# Fitting a minibinder to an arginine-rich surface

Arginine is an awkward partner: its tip is charged and well hydrated, while its long, flexible stem offers nonpolar surface. This site on bacterial ribosome hibernation promotion factor is crowded with arginines, with a few hydrophobic residues among them, so our 80-residue minibinder has to reconcile charge with packing.

Target sequence: MDLVLNGRGARITDRIREVARQKLSRLERMEPRVTRLQVEIISERNPRLGGAHRVEAAFDTPRHTFRAHADAPDVEAALDVVVEKLERQIRDHREKRRAKLIAGASRVKSAGNHERAPE

Starting binder: SKEREALSEFMWDLLEVVLPDQFEKMVKEIEENGGENAEEKKEELKENYKKEYKFFEKVGEEGTIEQMEEVIEFLEKLLQ

Predicted structure:
Amino acid sequence: MDLVLNGRGARITDRIREVARQKLSRLERMEPRVTRLQVEIISERNPRLGGAHRVEAAFDTPRHTFRAHADAPDVEAALDVVVEKLERQIRDHREKRRAKLIAGASRVKSAGNHERAPE
Amino acid sequence: SKEREALSEFMWDLLEVVLPDQFEKMVKEIEENGGENAEEKKEELKENYKKEYKFFEKVGEEGTIEQMEEVIEFLEKLLQ
């Protein structure tokens, strides 16, 4: 898995990099097919807005990209929310695919040479 | 061809469901059966999974219809 970590308005320290790697490793264990995980950390330091951090992530697999974002008072909290959102999306996508396969199994065995019938 | 595209899409759908499901089941079994080597066994499992997936990926990209049908038959036996 390639981890690409970028910052806007925030410096990506070695500490932030290690924290990100640890939190994101859960996603790799759940979905080993990940080819690239791209994470952007965006920090707003405007005192009028209270200061905030946004994390945006793209989790690439061979046939699908999962995307999530979160805003939080600190980077670690935003990363936690993004990880939870991505975990949910990966599971939901897998369940949707399973339902499709179950519903369509007889149709695929006919793809090469088959007479069509209504399902 | 339309036939190859349809078969390839079905094989990819199977890969996206079956292989992660098998991986998660085997990880769970390693965690439940414990032992001091659980993390090492999980890392080995992950490496074997990646090799297997790359092989099936190559079949989907470069394989013949017959090769894809063989992979599909294998994967369907793993799907409940």
């Amino acid at each position: 898995m390639d981890l690409v970590l970028n910052g806007r308005g925030a410096r990506i320290t070695d500490r932030i990099r290690e924290v990100a790697r640890q939190k994101l490793s859960r996603l790799e264990r759940m979905e080993p097919r990940v080819t690239r995980l791209q994470v952007e950390i965006i920090s707003e330091r405007n005192p009028r807005l209270g200061g905030a951090h946004r994390v945006e992530a793209a989790f690439d697999t061979p046939r699908h990209t999962f995307r999530a974002h979160a805003d939080a008072p600190d980077v670690e909290a935003a990363l936690d929310v993004v990880v939870e959102k991505l975990e949910r999306q990966i599971r939901d996508h897998r369940e949707k695919r399973r339902a499709k396969l179950i519903a369509g199994a007889s149709r695929v065995k006919s793809a090469g040479n088959h007479e069509r019938a209504p399902e | 061809s339309k036939e190859r595209e349809a078969l390839s899409e079905f094989m990819w759908d199977l890969l996206e469901v079956v292989l992660p499901d098998q991986f998660e089941k085997m990880v769970k079994e390693i965690e439940e059966n414990g032992g001091e080597n659980a993390e090492e066994k999980k890392e080995e499992l992950k490496e074997n999974y990646k090799k297997e997936y790359k092989f099936f990926e190559k079949v989907g990209e470069e394989g013949t219809i017959e090769q894809m049908e063989e992979v599909i038959e294998f994967l369907e036996k793993l799907l409940q």

All structures and outcomes here come from a computer model of the complex, with no assay behind them. Each candidate mutates the baseline, meaning the best binder so far. Target residues are labelled as such; all others belong to the binder.

## 1. E16V, P20I

Glu16 and Pro20 in helix 1 become branched hydrophobics. The starting binder has no reliable placement on the target, so their contacts are unknown. This variant is one to drop: it is predicted to bind worse. It cannot be placed reliably either, leaving no structural explanation.

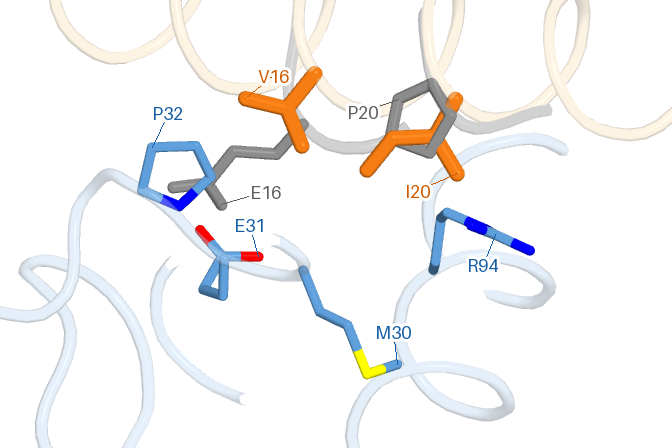
E16V and P20I near target Met30, Glu31, Pro32 and Arg94, with old side chains gray, new ones orange and target residues blue. Here and below, any dashes link polar atoms that lie close in one sampled model; the discussion ignores those that don't recur across predictions.

## 2. E9W, E24Q, E57H

Glu9 and Glu24 in helix 1 and Glu57 in helix 2, none with known partners, lose their negative charges. When these mutations enter the baseline, predicted binding is essentially unchanged. The binding mode stays uncertain, and the glutamates are retained.

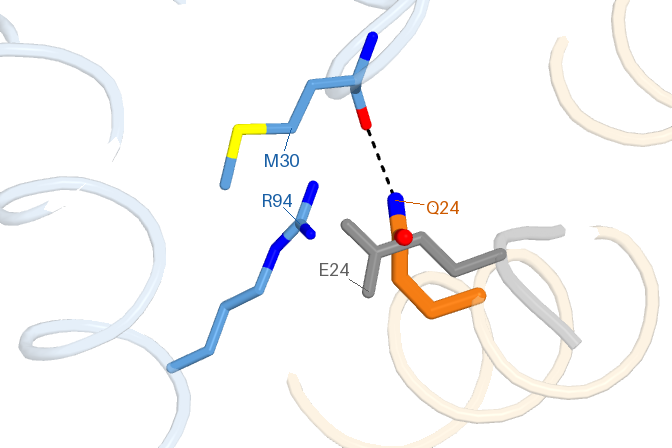
E24Q beside target Met30 and Arg94.

## 3. A6L, F23N

In the still unplaced helix 1, Ala6 grows to leucine and Phe23 becomes a small amide. After these mutations, the binder is expected to hold on about as tightly as the baseline does. No dependable contacts emerge, and neither change is kept.

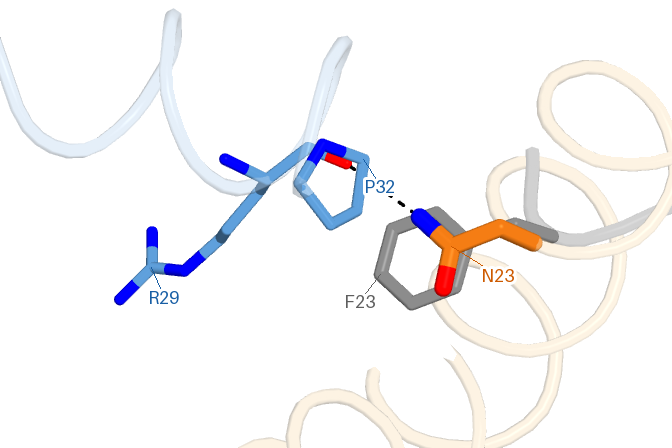
F23N beside target Arg29 and Pro32.

## 4. E3D, V17A

Glu3 and Val17, both in helix 1 with undefined contacts, are shortened. In silico, affinity declines relative to the baseline. Losing valine's nonpolar surface might matter, but without a trustworthy complex or separate mutations, that is a guess.

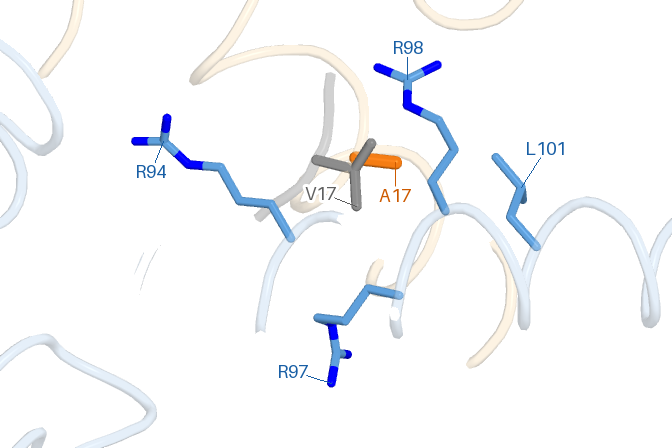
V17A among target Arg94, Arg97, Arg98 and Leu101.

## 5. W12G, F23M, E70A

Helix 1 gives up the rings of Trp12 and Phe23, and helix 3 the charge of Glu70; none has an assignable partner. The variant is a drop, with poorer predicted binding. Its placement remains unresolved, though glycine could plausibly destabilize helix 1.

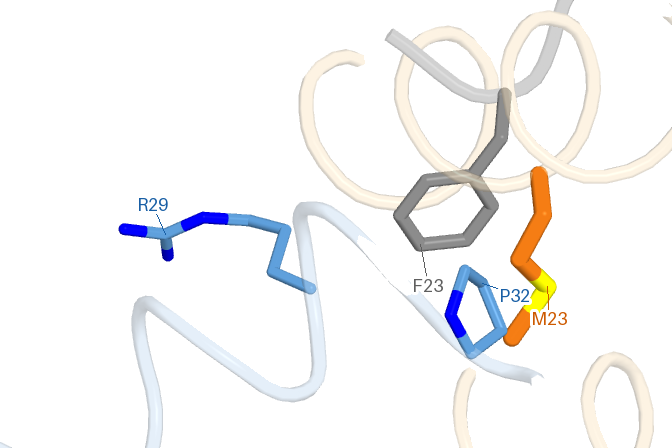
F23M near target Arg29 and Pro32.

## 6. K46L

Lys46 in helix 2, its contacts unknown, becomes leucine. When K46L is introduced, predicted binding improves, making this the new baseline.

The binder now settles into a defined position, with Leu46 just grazing target Pro32. So light a contact seems insufficient to explain the gain. Removing a positive charge from a face that approaches an arginine-rich surface may matter more.

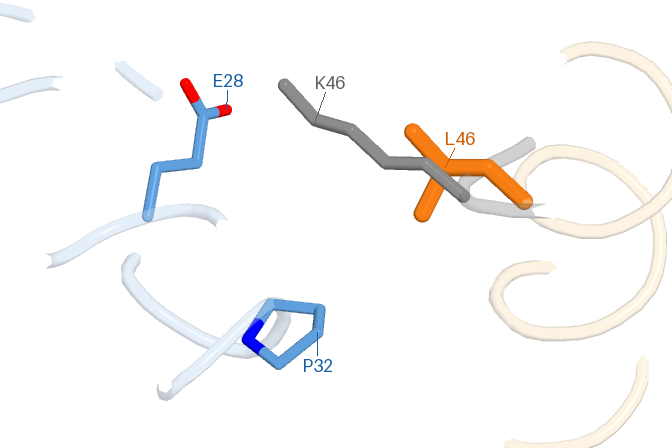
K46L beside target Glu28 and Pro32.

## 7. W12A, Q67E

Trp12, which rests against target Arg63, shrinks to alanine, and Gln67 in helix 3, with no persistent target contact, becomes glutamate. Afterwards, the modelled grip is about as tight as the baseline's, so neither is adopted.

Ala12 hardly reaches target Arg63, and Asp13 loses its salt bridge to target Lys100. Possibly in compensation, Glu24 pairs with target Arg91, while Glu39 and Lys42 engage target Arg29. The tryptophan ring appears dispensable.

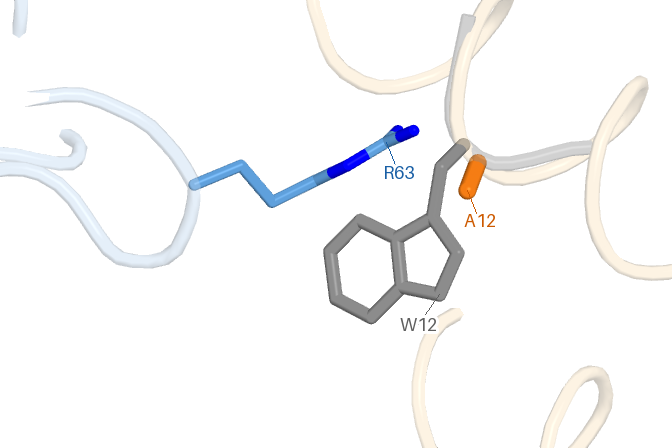
W12A next to target Arg63.

## 8. W12D, E69K

Aspartate replaces Trp12 beside target Arg63, and Glu69 in helix 3, which has no stable target partner, reverses its charge. Computed affinity falls far below the baseline's, and the binding mode becomes uncertain.

An acid near an arginine is no guarantee of a gain. Aspartate's low helix propensity or the added lysine's positive charge could be responsible.

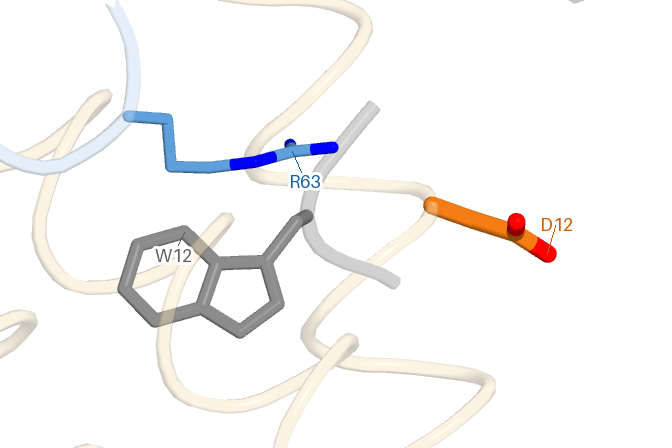
W12D with target Arg63.

## 9. D13A, E16M

This candidate neutralizes neighbouring acids on helix 1. Asp13 forms salt bridges with target Arg63, Arg97 and Lys100, and Glu16 with target Arg33, Arg63 and Arg97. The variant is a clear drop, predicted to bind far worse.

No convincing complex remains. The acids probably anchor the helix in this basic cluster, although their individual shares cannot be separated.

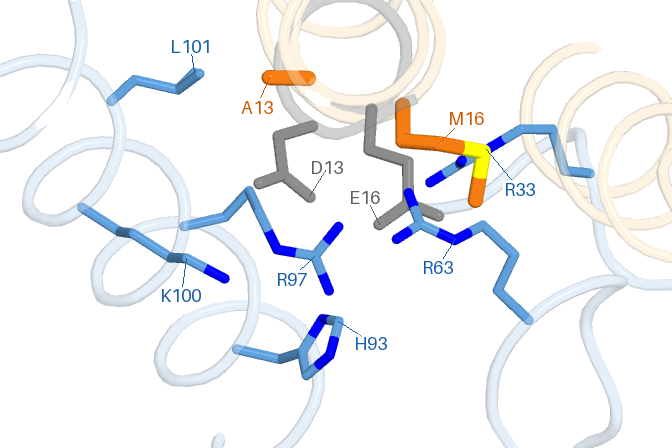
D13A and E16M facing target Arg33, Arg63, Arg97 and Lys100.

## 10. D13E, L46Y, Y49F

Asp13, in that same basic cluster, lengthens by a methylene. Leu46, grazing target Pro32, becomes tyrosine, while Tyr49, lying against that proline, loses its hydroxyl. With these introduced, predicted binding is essentially unchanged, and the baseline stands.

Glu13 retains only target Arg97. Tyr46 hydrogen-bonds to target Glu28, and Phe49 covers target Pro32 and Arg33. Elsewhere, Glu24 and Leu79 gain contacts, but Glu16 loses its bridge to target Arg33. Gains and losses may simply cancel.

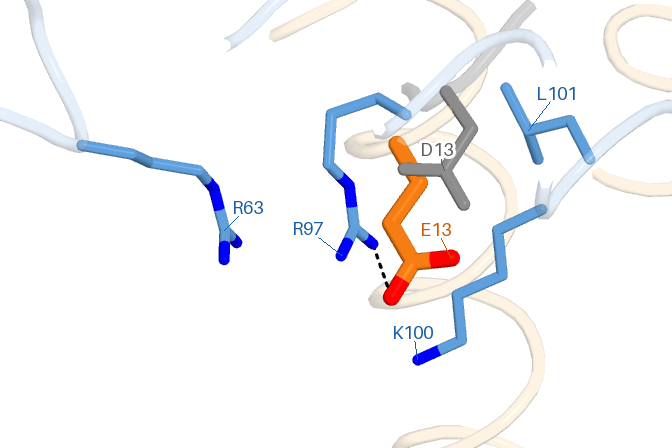
D13E among target Arg63, Arg97, Lys100 and Leu101.

## 11. F10R, W12F, Y49I

The aromatics replaced here are Phe10, against target Leu101, Ala105 and Val108; Trp12, against target Arg63; and Tyr49, against target Pro32. After the mutations, the binder is predicted to hold on far more loosely than the baseline.

It no longer docks in a defined way. Arginine seems ill suited to a hydrophobic patch on a positive surface, but losing the Tyr49 ring could also contribute.

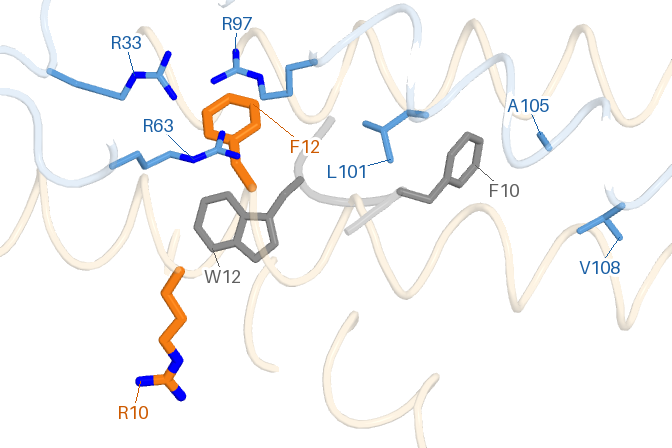
F10R and W12F with target Arg63, Leu101, Ala105 and Val108.

## 12. F10Y, W12L, L45A

Phe10, on the patch around target Leu101, gains a hydroxyl. Trp12, on target Arg63, becomes leucine, and Leu45 in helix 2, without a lasting target contact, becomes alanine. In silico, affinity improves, and all three mutations carry forward.

Tyr10 keeps target Leu101, Leu12 only brushes target Arg63, and Ala45 remains unengaged. Asp13 releases target Lys100, while new salt bridges join Lys50 to target Glu28 and Glu57 to target Arg33. Helix 2 may be seated better, but no single mutation can claim the credit.

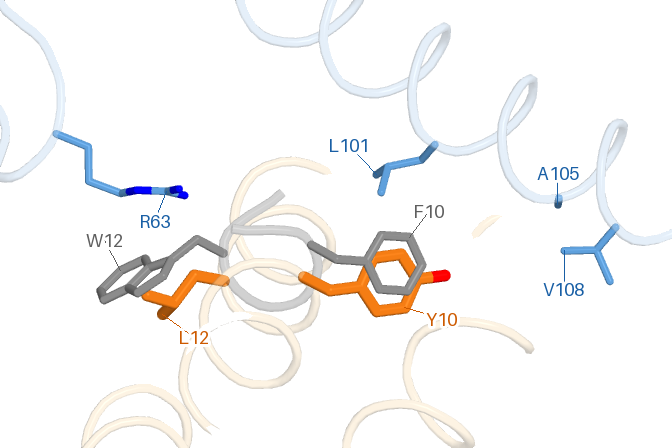
F10Y and W12L near target Arg63, Leu101, Ala105 and Val108.

## 13. Y10F, L46Y

Tyr10, on target Leu101, reverts to phenylalanine, and Leu46, now nestled against target Arg29 and Pro32, becomes tyrosine. When both enter the baseline, predicted binding weakens.

Phe10 still meets target Leu101. Tyr46 turns to target Glu28, hydrogen-bonding to it, and the Lys50 bridge to that glutamate disappears. Competition for this partner would fit candidate 10, where Tyr46 was tolerated with no such bridge to lose, though Y10F may contribute too.

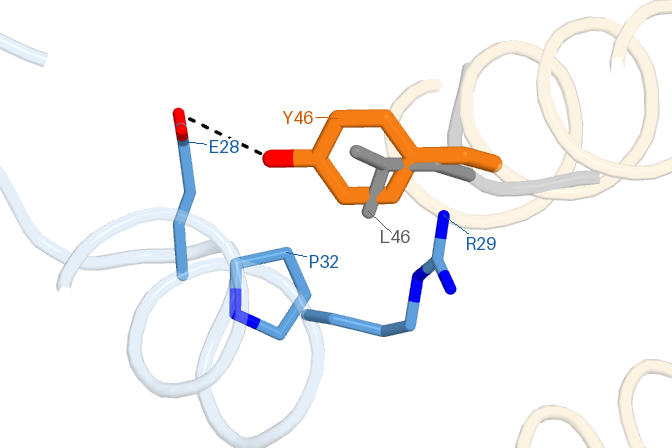
L46Y beside target Glu28, Arg29 and Pro32.

## 14. D13L, E16D, E39W

Asp13, paired with target Arg63 and Arg97, turns hydrophobic. Glu16, which bridges those arginines and target Arg33, shortens. Glu39 in helix 2, skimming target Arg29, becomes tryptophan. Afterwards, the modelled hold is far looser than the baseline's.

The binder loses its defined placement. As in candidate 9, disruption of the acidic pair is a likely cause, although the bulky tryptophan cannot be cleared.

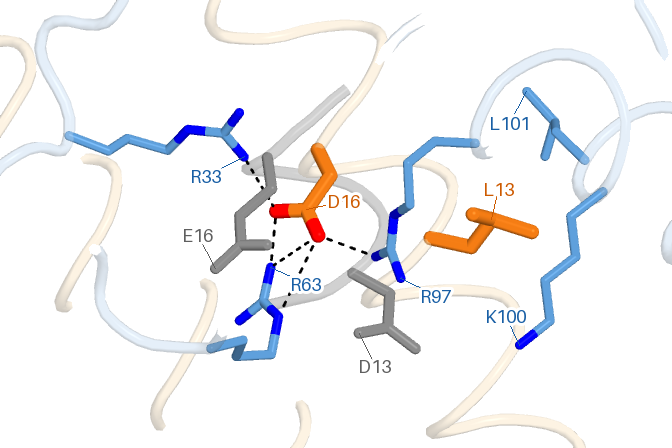
D13L and E16D among target Arg33, Arg63, Arg97 and Leu101.

## 15. E9Y, V17I

Glu9, salt-bridged to target Arg63, becomes tyrosine. Val17, tucked among target Arg94, Arg97, Arg98 and Leu101, gains a carbon. Computed affinity declines steeply relative to the baseline.

No reliable new contacts can be read. The loss of charge, crowding in the valine's niche, or both could account for it.

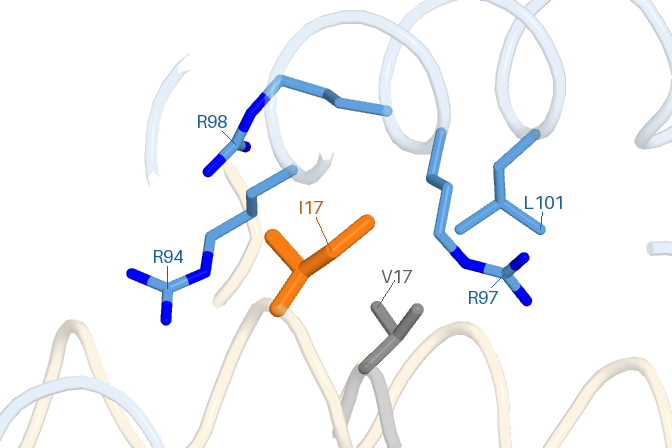
V17I among target Arg94, Arg97, Arg98 and Leu101.

## 16. F23D, Y53L

Phe23, lying against target Arg29, becomes aspartate. Tyr53 in helix 2, which leans on and hydrogen-bonds to target Arg33, becomes leucine. This variant is a keeper: it is predicted to bind better and becomes the baseline.

Asp23 forms a salt bridge with target Arg29, and Leu53 contacts target Pro32 and Arg33. Lys42 adds a backbone hydrogen bond with target Arg29, while Glu24 loses its bridge to target Arg94. The new charge pair is an attractive explanation, though it is not tested alone.

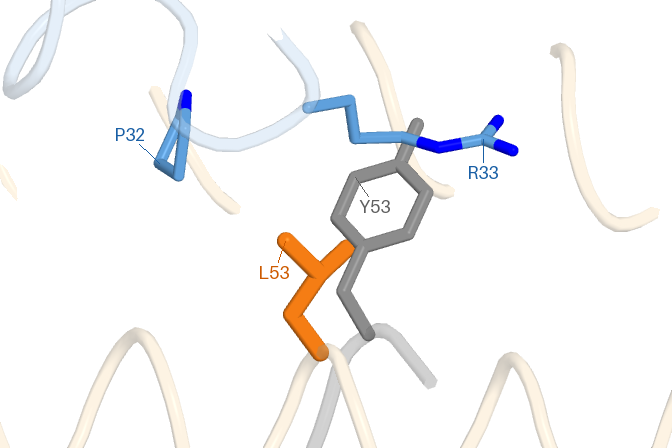
Y53L beside target Pro32 and Arg33.

## 17. A45D, E57N

Ala45, in marginal contact with target Arg29, becomes acidic, and Glu57, salt-bridged to target Arg33, becomes a shorter, neutral amide. Introducing them weakens predicted binding.

Asp45 scarcely reaches target Arg29, and Asn57 merely brushes target Arg33. Glu24 also loses target Arg91, and Leu79 loses target Ile102. A working salt bridge seems to have been traded for an acid that cannot form one.

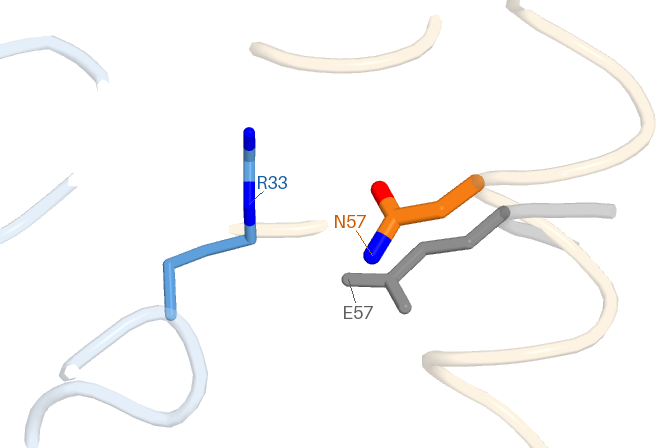
E57N next to target Arg33.

## 18. D13E, L53Y

Asp13, bridging target Arg63 and Arg97, becomes glutamate, and Leu53, against target Pro32 and Arg33, returns to tyrosine. After this pair, the binder is predicted to hold on more tightly than the baseline, and both are kept.

Glu13 gives up the salt bridges and lies against target Arg63 and Leu101, while Tyr53 keeps leucine's partners. Asp21 and Glu24 gain bridges to target Arg94, although Asp21 also nears the like-charged target Glu95, and backbone hydrogen bonds involving Glu16 and Lys42 disappear. The benefit may come from this broader rearrangement. Candidate 10 included D13E without a gain, so context probably matters.

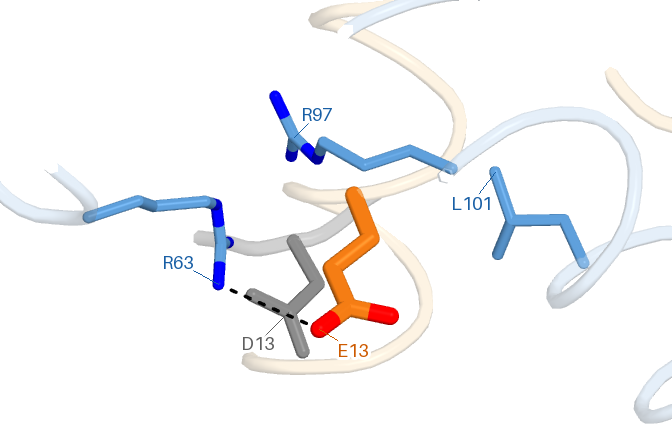
D13E with target Arg63, Arg97 and Leu101.

## 19. E13D, D23M

Glu13, against target Arg63 and Leu101, shortens again, and Asp23, paired with target Arg29, becomes methionine. In silico, affinity falls far below the baseline's.

The binder shifts on the target. Asp13 recovers its bridges and Met23 rests on target Arg29, but Glu9 loses target Arg63 and Tyr49 loses target Arg29, which now sits close to the positive Lys42. Since earlier baselines accommodate Asp13, losing the acid at 23 is the likelier cause, though this remains an inference.

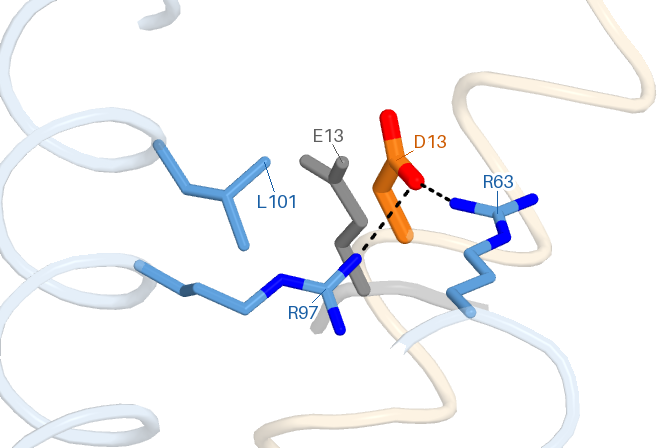
E13D near target Arg63, Arg97 and Leu101.

## What this target wants

Candidate 18 is the best design overall, with a confidently modelled interface and far better predicted binding than the start. It carries F10Y, W12L, D13E, F23D, L45A and K46L.

Final binder: SKEREALSEYMLELLEVVLPDQDEKMVKEIEENGGENAEEKKEEALENYKKEYKFFEKVGEEGTIEQMEEVIEFLEKLLQ

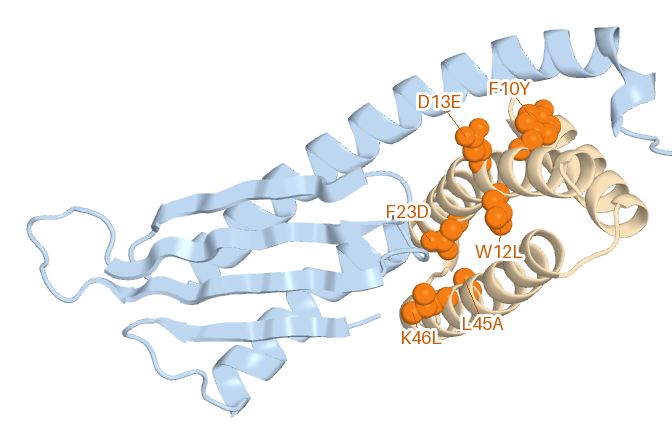
The final complex, with the target pale blue, the binder pale orange and side chains that differ from the start as orange spheres.

The predictions favor acids placed within reach of the target's arginines. Glu16 bridges target Arg33, Arg63 and Arg97, supported by Glu9 at target Arg63. Asp21 and Glu24 meet target Arg94, Asp23 pairs with target Arg29, and Glu57 and Glu61 share target Arg33. Every baseline also has an acid at 13, although the final glutamate contributes packing there.

Between the charges, the predictions favor well-fitted nonpolar contacts. Tyr10, Leu14, the compact Val17 and Leu79 gather around target Leu101. On helix 2, Leu46 and the rings of Tyr49 and Tyr53 cover target Arg29, Pro32 and Arg33. Position 12 can manage with a modest aliphatic side chain.

They disfavor lysine at 46, the only position tested alone. With less certainty, because the mutations come in groups, they also argue against adding positive charge, neutralizing paired acids, putting glycine or aspartate at 12, and changing the size of Val17.